The target was the bacterial thiol-disulfide oxidoreductase ResA.

Target sequence: MPVEVGMKAPTFALLDAAEGERHSLEEALQRGPVVLAIYKASCQASKTAMPFLERIFRAYPHERLTVWGIAQDSANVTRSFMRRYGVSFPVLLDQDDYAVSRAFDIPATPTIVLIDRDGTVLWQAAGFQKAAMTELSRRVAELLGVEPVDVVAGTDDVPDWVPG

Starting nanobody, numbered sequentially along the chain: QVQLVESGGGLVQAEGSLRLSCLVSGDLFDKGVLGWYRQAPGKQREFVARIVGESNILYADSVRGRFTISKDNSKKTLYLQMGSLQPEDTAVYYCRLRFYEVYWGQGTQVTVSS

Co-folded model of the target and the binder:
């Protein structure tokens, strides 16, 4: 069953691509909400979405917000993707037979999930839509008690929708 | 090729100040997360401060209010202004850049005498 809004997110721990550091969802949620994107490097919607998640990462400077990518690719492919698309938030490797992707039962890539600190899924979207990025930014700002940032400003050359 | 070179360490009396610099060669200065870490003898390397973009800054609790991280984009230099130094701040201080890989400097020694 796909993980849906209102459910508890499955727990996991994975290694990041940049240096092999271990990251645990349970530990990250102790610090605050988590945004994660489960994605594949060959997916056009994933390529389109990840720069917008970078904007969210840069816009919300609270020590309480965690932003991760969850890659279905090797470490080398993942590092190449991060370099090409300017991703500076941690990207974790779902290399163990896609255990995290399967636990979330994602229907498509990317699947982007907002998780509150109690582990409850507050919001999710599959594929890429500019409207989804705006809504995610608004929800993150609300959780952190700050003003929302318009992460789609200056992106008229990006399509409003790319199917997953 | 990216290289990080720290400078500005040295010996200082307790309650004194030092400013560390980290020159970043190559073209990744604006691409990643820049930060300072430190390692005291016999201890694990620990986080001190980081900066993302122009103003997204985080400090370790142990240094908040005493240390200031900043950068100069034109000089491709990251700074750590350290004030109210105490003997427990004695460590090798490392500059770090995280992007698709992690880059470390060689470190600069800071010694705070009582």
């Amino acid at each position: 069953m796909p993980v849906e809004v209102g459910m508890k997110a499955p727990t996991f721990a994975l290694l990041d691509a940049a240096e092999g550091e271990r990251h645990s969802l349970e530990e990250a949620l102790q610090r605050g909400p988590v945004v994660l994107a489960i994605y594949k490097a060959s997916c056009q919607a994933s390529k389109t979405a990840m720069p917008f998640l970078e904007r969210i990462f840069r816009a919300y400077p609270h020590e309480r917000l965690t932003v991760w990518g969850i890659a279905q690719d090797s470490a080398n492919v993942t590092r190449s993707f991060m370099r090409r698309y300017g991703v500076s938030f941690p990207v974790l490797l779902d290399q163990d037979d896609y255990a995290v992707s399967r636990a979330f039962d994602i229907p498509a890539t990317p699947t982007i999930v907002l998780i509150d600190r109690d582990g409850t899924v507050l919001w999710q979207a599959a594929g890429f839509q500019k409207a989804a990025m705006t809504e995610l930014s608004r929800r993150v700002a609300e959780l952190l008690g700050v003003e929302p940032v318009d992460v789609v400003a200056g992106t008229d050359d990006v399509p409003d929708w790319v199917p997953g | 090729q990216v290289q990080l070179v720290e400078s500005g360490g040295g010996l200082v009396q307790a309650e004194g100040s030092l400013r560390l610099s980290c020159l970043v060669s190559g073209d990744l200065f604006d691409k990643g997360v820049l930060g300072w870490y430190r390692q005291a003898p016999g201890k694990q390397r620990e986080f001190v401060a980081r900066i993302v973009g122009e103003s997204n800054i985080l400090y370790a609790d142990s240094v908040r209010g005493r240390f200031t991280i900043s950068k100069d984009n034109s000089k491709k230099t990251l700074y750590l202004q350290m004030g109210s130094l105490q003997p427990e701040d004695t460590a090798v201080y490392y500059c770090r850049l995280r992007f698709y890989e992690v880059y470390w400097g060689q470190g600069t020694q800071v010694t705070v005498s009582s």

All structures and binding changes were computed predictions, not laboratory measurements.

The first candidate, R96K, was predicted to bind better and became the baseline. Lys96 in CDR3 kept the arginine's salt bridge to target Glu19. Nearby, binder Arg98 traded a hydrogen bond to the target's Ser88 backbone for salt bridges to its Asp16 and Glu19. The smaller lysine may have let the loop settle more easily against this acidic patch.

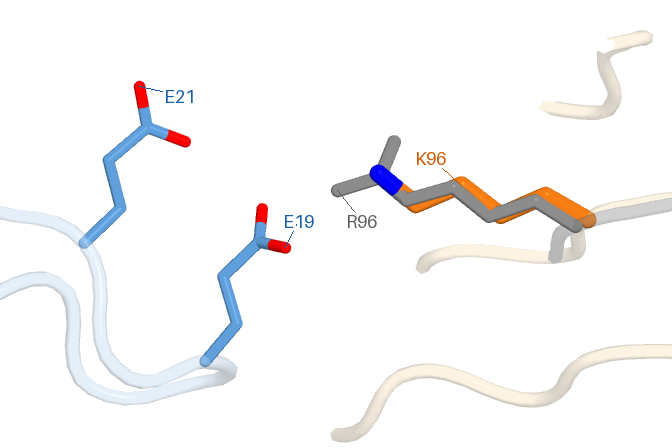
R96K beside target Glu19 and Glu21, with the old side chain gray, the new one orange and target residues blue. Here and below, any dashes link polar atoms that lie close in one sampled model; some don't hold up in repeat predictions, and the text doesn't count them.

R98F/F99W was predicted to bind far worse. In the baseline, binder Arg98 paired with the acidic patch while Phe99 lay against target Met82, Arg83, Gly86, Val87 and Ser88. The candidate could not be placed reliably on ResA, so its contacts were unknown, and neither CDR3 swap could be singled out.

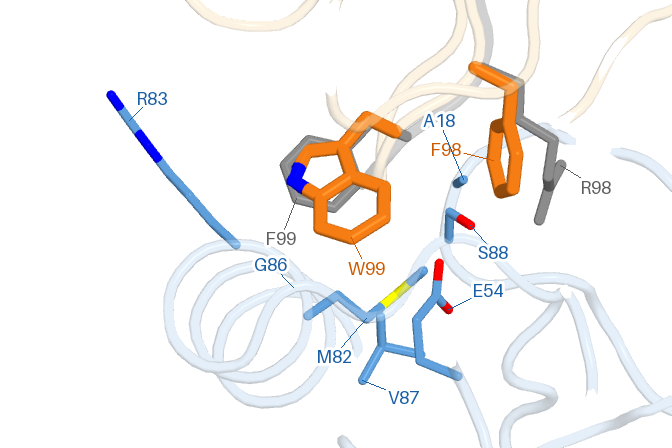
R98F/F99W overlaid on the baseline pose, with target Ala18, Glu54, Met82, Arg83 and Gly86 to Ser88.

Predicted binding was also much worse with V52N/F99W. Val52 in CDR2 had touched target Phe57, Arg58 and His62, whereas the polar asparagine reached only Arg58. Binder Trp99 gained a hydrogen bond to the target's Val87 backbone but lost contact with its Gly86. Poorer nonpolar packing at either site could have been responsible.

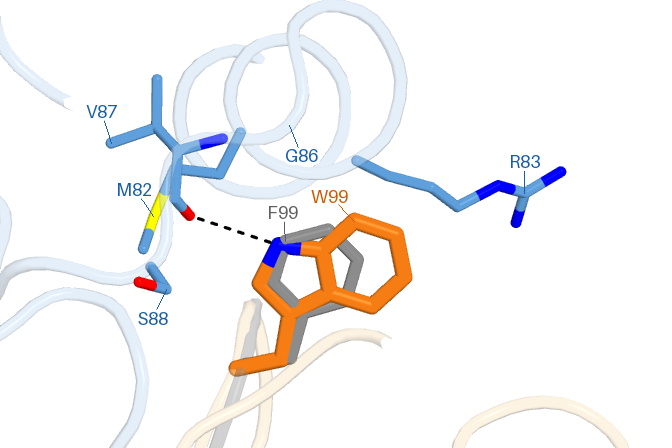
F99W among target Met82, Arg83, Gly86, Val87 and Ser88.

The N56D/Y100R candidate was expected to bind far worse than the baseline, and its modelled placement was uncertain. Asn56 in CDR2 had hydrogen-bonded to the backbone of target Phe57, Tyr60 and His62, and a negative charge may have been unwelcome so close to backbone oxygens. In CDR3, Tyr100 had rested on target Arg79 and Arg83, where another arginine might have been repelled. Either change could have mattered.

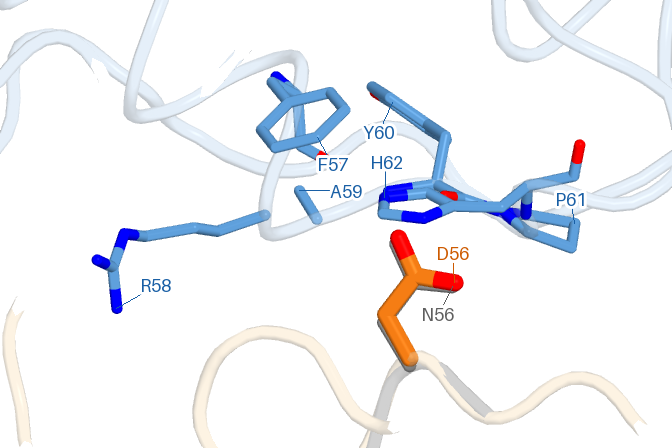
N56D superimposed on the baseline pose, beside target residues Phe57 to His62.

L58I/F99L brought a large drop in predicted binding. Ile58 in CDR2 kept the leucine's contact with target Glu63 and added His62. Binder Leu99, however, touched only target Ser88, giving up the rest of the surface that phenylalanine had covered. Loss of the flat aromatic ring seemed the likelier cause, although the swaps were not tested separately.

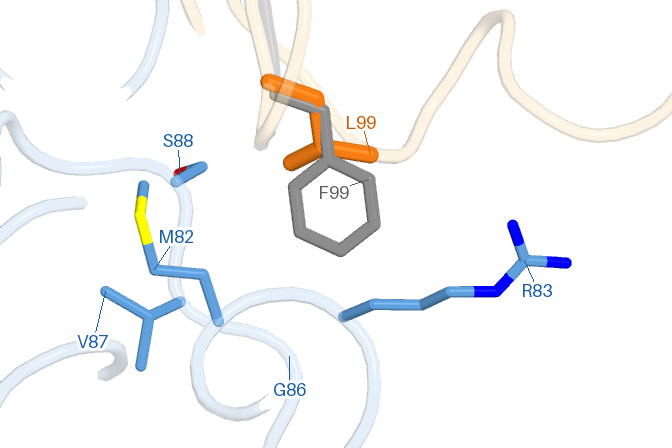
F99L with target Met82, Arg83 and Gly86 to Ser88.

On its own, Y100W was predicted to bind worse. Binder Trp100 still lay against target Arg79 and Arg83 and also reached Met82, but the tyrosine's hydrogen bond to Arg83 was gone. The bulkier ring probably suited this helical surface less well, despite touching more of it.

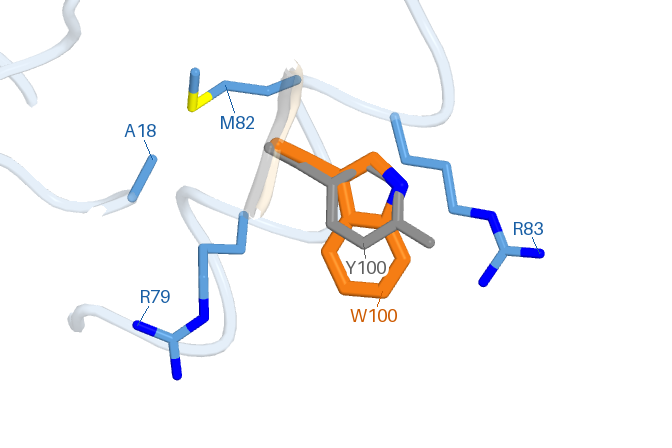
Y100W near target Ala18, Arg79, Met82 and Arg83.

L58R left predicted binding essentially unchanged and was not kept. Like the leucine, the new CDR2 arginine leaned on target Glu63, but it formed no salt bridge and came close to the positive charge of target Arg31. Any attraction to one neighbor may have been offset by repulsion from the other.

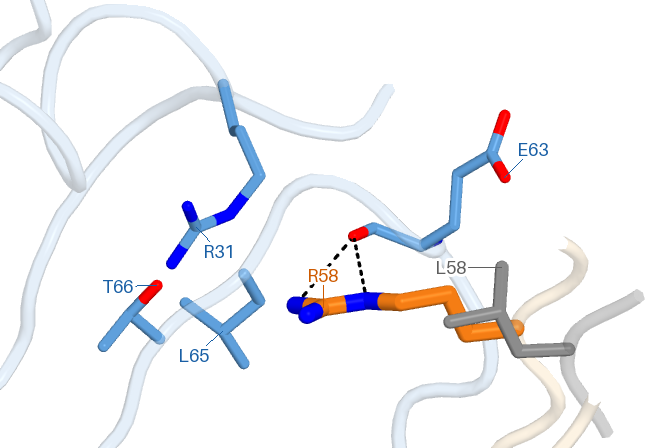
L58R with target Arg31, Glu63, Leu65 and Thr66.

With V52I/Y100M, the nanobody was predicted to bind much worse, and no dependable model of the complex emerged. Isoleucine added bulk where binder Val52 had fitted against target Phe57, Arg58 and His62. Methionine removed the ring that binder Tyr100 had laid against target Arg79 and Arg83, a surface of the kind arginines often favor. Crowding in CDR2 and loss of the ring in CDR3 were both plausible causes.

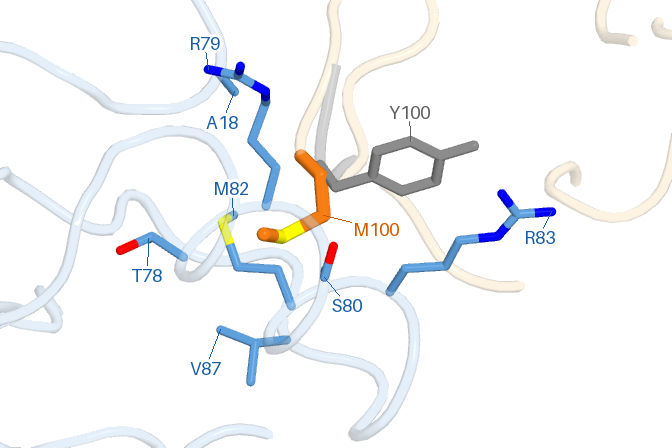
Y100M placed on the baseline pose, with target Ala18, Thr78, Arg79, Ser80, Met82, Arg83 and Val87.

D30E made no appreciable difference to predicted binding, so the baseline stood. Both aspartate and glutamate at this CDR1 position only grazed target Arg58, consistent with a side chain at the edge of the interface. Elsewhere, the salt bridge from framework Arg64 to target Glu63 disappeared without evident cost.

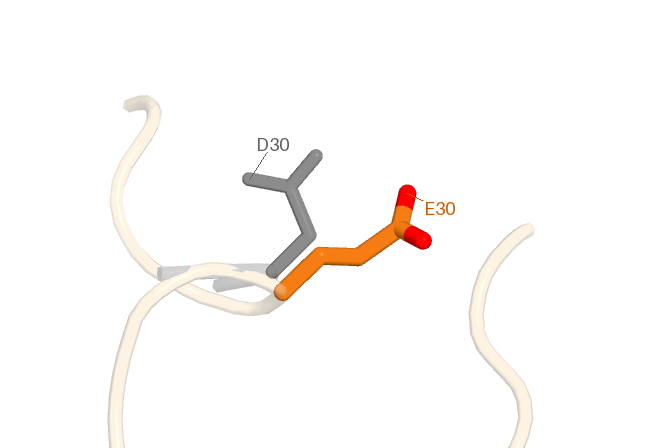
D30E, with no target residue near enough to be drawn.

The R98K candidate was predicted to bind about as well as the baseline and was set aside. Lys98 in CDR3 kept the salt bridges to target Asp16 and Glu19, added one to Glu21, and touched Ala18 instead of Pro90. Meanwhile, binder Lys31 lost its backbone hydrogen bond to target Arg58. The extra charge pair brought no net gain, perhaps because salt bridges on a protein surface compete with water.

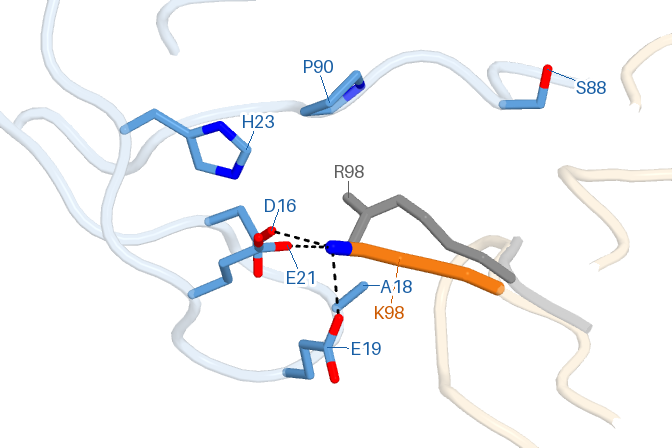
R98K among target Asp16, Ala18, Glu19, Glu21, His23, Ser88 and Pro90.

K31R/L58H improved predicted binding, and both swaps joined R96K in the baseline. In CDR1, Arg31 retained the lysine's backbone hydrogen bond to target Arg58 and added a hydrogen bond to the backbone of target Arg83. In CDR2, His58 rested on target Glu63 much as leucine had. The new bond suggested that arginine's longer reach helped, but a contribution from the histidine could not be excluded.

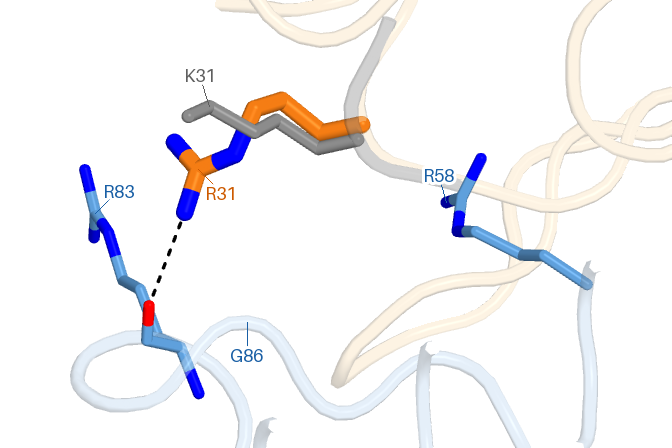
K31R with target Arg58, Arg83 and Gly86.

V33F/R98F was computed to bind far worse than this new baseline, and its position on the target was unresolved. Val33 in CDR1 had sat against target Phe57, where a large ring might not fit. At binder position 98, phenylalanine would have brought a bulky nonpolar group toward target Asp16 and Glu19. Both candidates carrying R98F had fared badly, but each included another swap that could have been to blame.

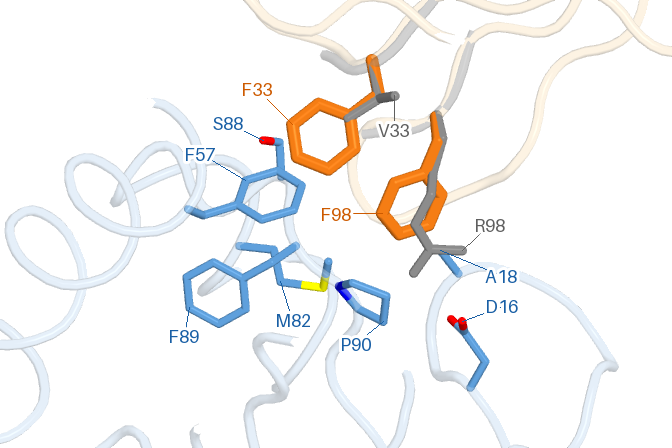
V33F/R98F overlaid on the baseline pose, with target Asp16, Ala18, Phe57, Met82 and Ser88 to Pro90.

For R31P/K96Y, predicted binding fell sharply, and the modelled complex was too uncertain to show contacts. Proline at binder position 31 could not reproduce the arginine's bond to the target's Arg83 backbone, and it may have distorted CDR1. Tyrosine at position 96 removed the charge that had paired with target Glu19. The two effects could not be separated.

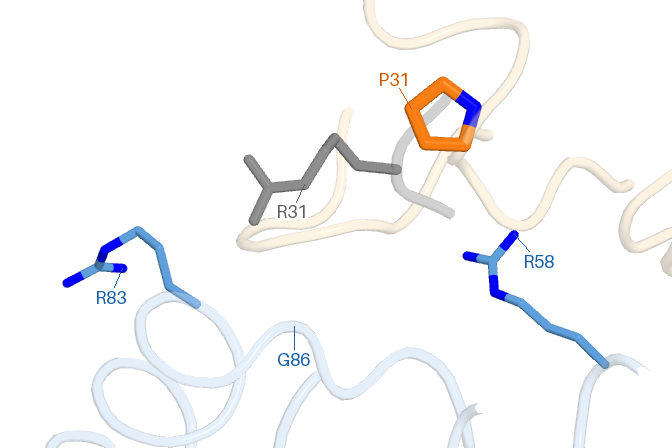
R31P near target Arg58, Arg83 and Gly86.

N56G/R98A was predicted to bind better and was carried forward. Binder Gly56 gave up the asparagine's hydrogen bonds to the backbone of target Phe57 and Tyr60 and only skimmed that stretch. Binder Ala98 lost the salt bridges to target Asp16 and Glu19 and merely brushed Ser88. Elsewhere, the backbone of binder Asp30 gained a hydrogen bond to target Arg58, binder Val33 reached target Ser88, and binder Ser55 met target Ala59. Binder Arg50 and Val52 lost contact with target His62, as did binder Val102 with target Ala18. Smaller residues may have let the loops find a fit that outweighed the lost bonds, though neither swap could be credited alone.

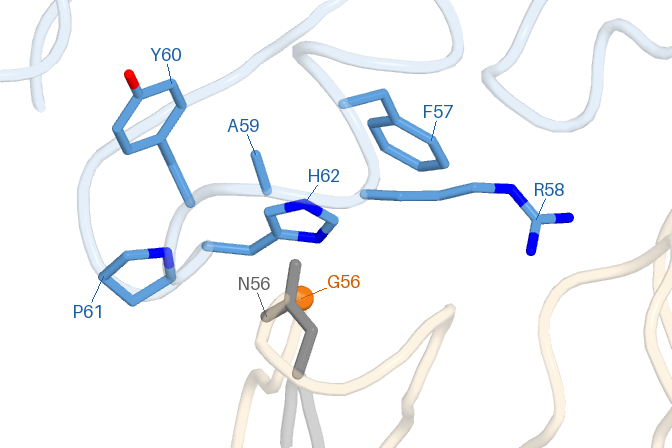
N56G beside target residues Phe57 to His62.

The Y100W/E101Y candidate was expected to bind far worse. As before, Trp100 in CDR3 added target Met82 to its contacts with Arg79 and Arg83. Binder Glu101 had scarcely reached target Ala18, and tyrosine made only glancing contact with Ala18 and Arg79. Binder His58 gained a hydrogen bond to the target's Pro61 backbone, and Val102 regained target Ala18. However, binder Asp30 lost its bond to target Arg58, Val52 lost contact with the same residue, and Val33 left target Ser88. The larger rings may have shifted the whole nanobody, and the earlier result for Y100W alone suggested that tryptophan was at least partly responsible.

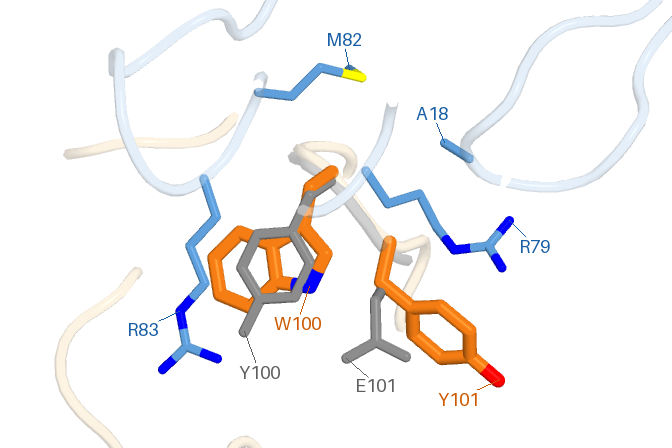
Y100W/E101Y with target Ala18, Arg79, Met82 and Arg83.

The best design overall carried K31R/N56G/L58H/R96K/R98A. It was predicted to bind far better than the starting nanobody, with a confidently modelled interface.

Final sequence: QVQLVESGGGLVQAEGSLRLSCLVSGDLFDRGVLGWYRQAPGKQREFVARIVGESGIHYADSVRGRFTISKDNSKKTLYLQMGSLQPEDTAVYYCKLAFYEVYWGQGTQVTVSS

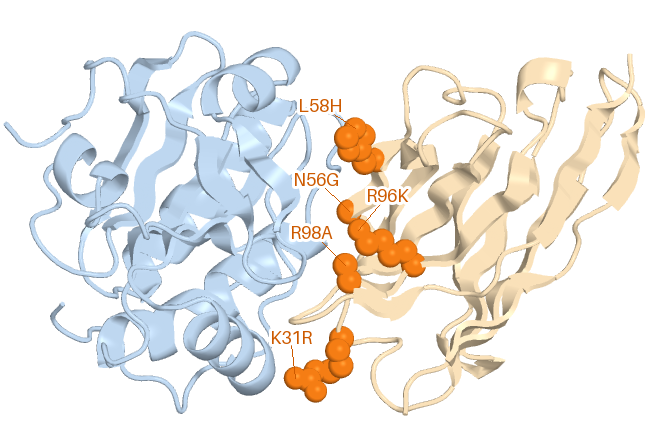
The final complex, with ResA pale blue, the nanobody pale orange and the side chains that differ from the start shown as orange spheres.

In CDR3, the predictions favored phenylalanine at position 99, covering target Met82, Arg83 and Gly86 to Ser88, and tyrosine at 100, against target Arg79 and Arg83. Every candidate that replaced either was predicted to bind worse, although only Y100W was tested alone. Lysine was preferred to arginine at position 96, opposite target Glu19. In CDR1 and CDR2, the favored design kept compact valines at 33 and 52 against target Phe57 and had an arginine at 31 linking target Arg58 and Arg83. Binder Ile57, His58, Tyr59 and Arg64 held the target's His62 and Glu63 loop, partly through backbone hydrogen bonds, and position 58 accepted more than one kind of side chain.

The predictions also favored small residues at binder positions 56 and 98, taken together, even at the cost of hydrogen bonds and salt bridges. They went against candidates with added bulk at 33 or 52, asparagine at 52, aspartate at 56, proline at 31, or an aromatic ring at 96 or 98, though all of that evidence came from paired swaps. On this face of ResA, predicted binding seemed to depend more on side chains of a suitable size and shape than on extra contacts.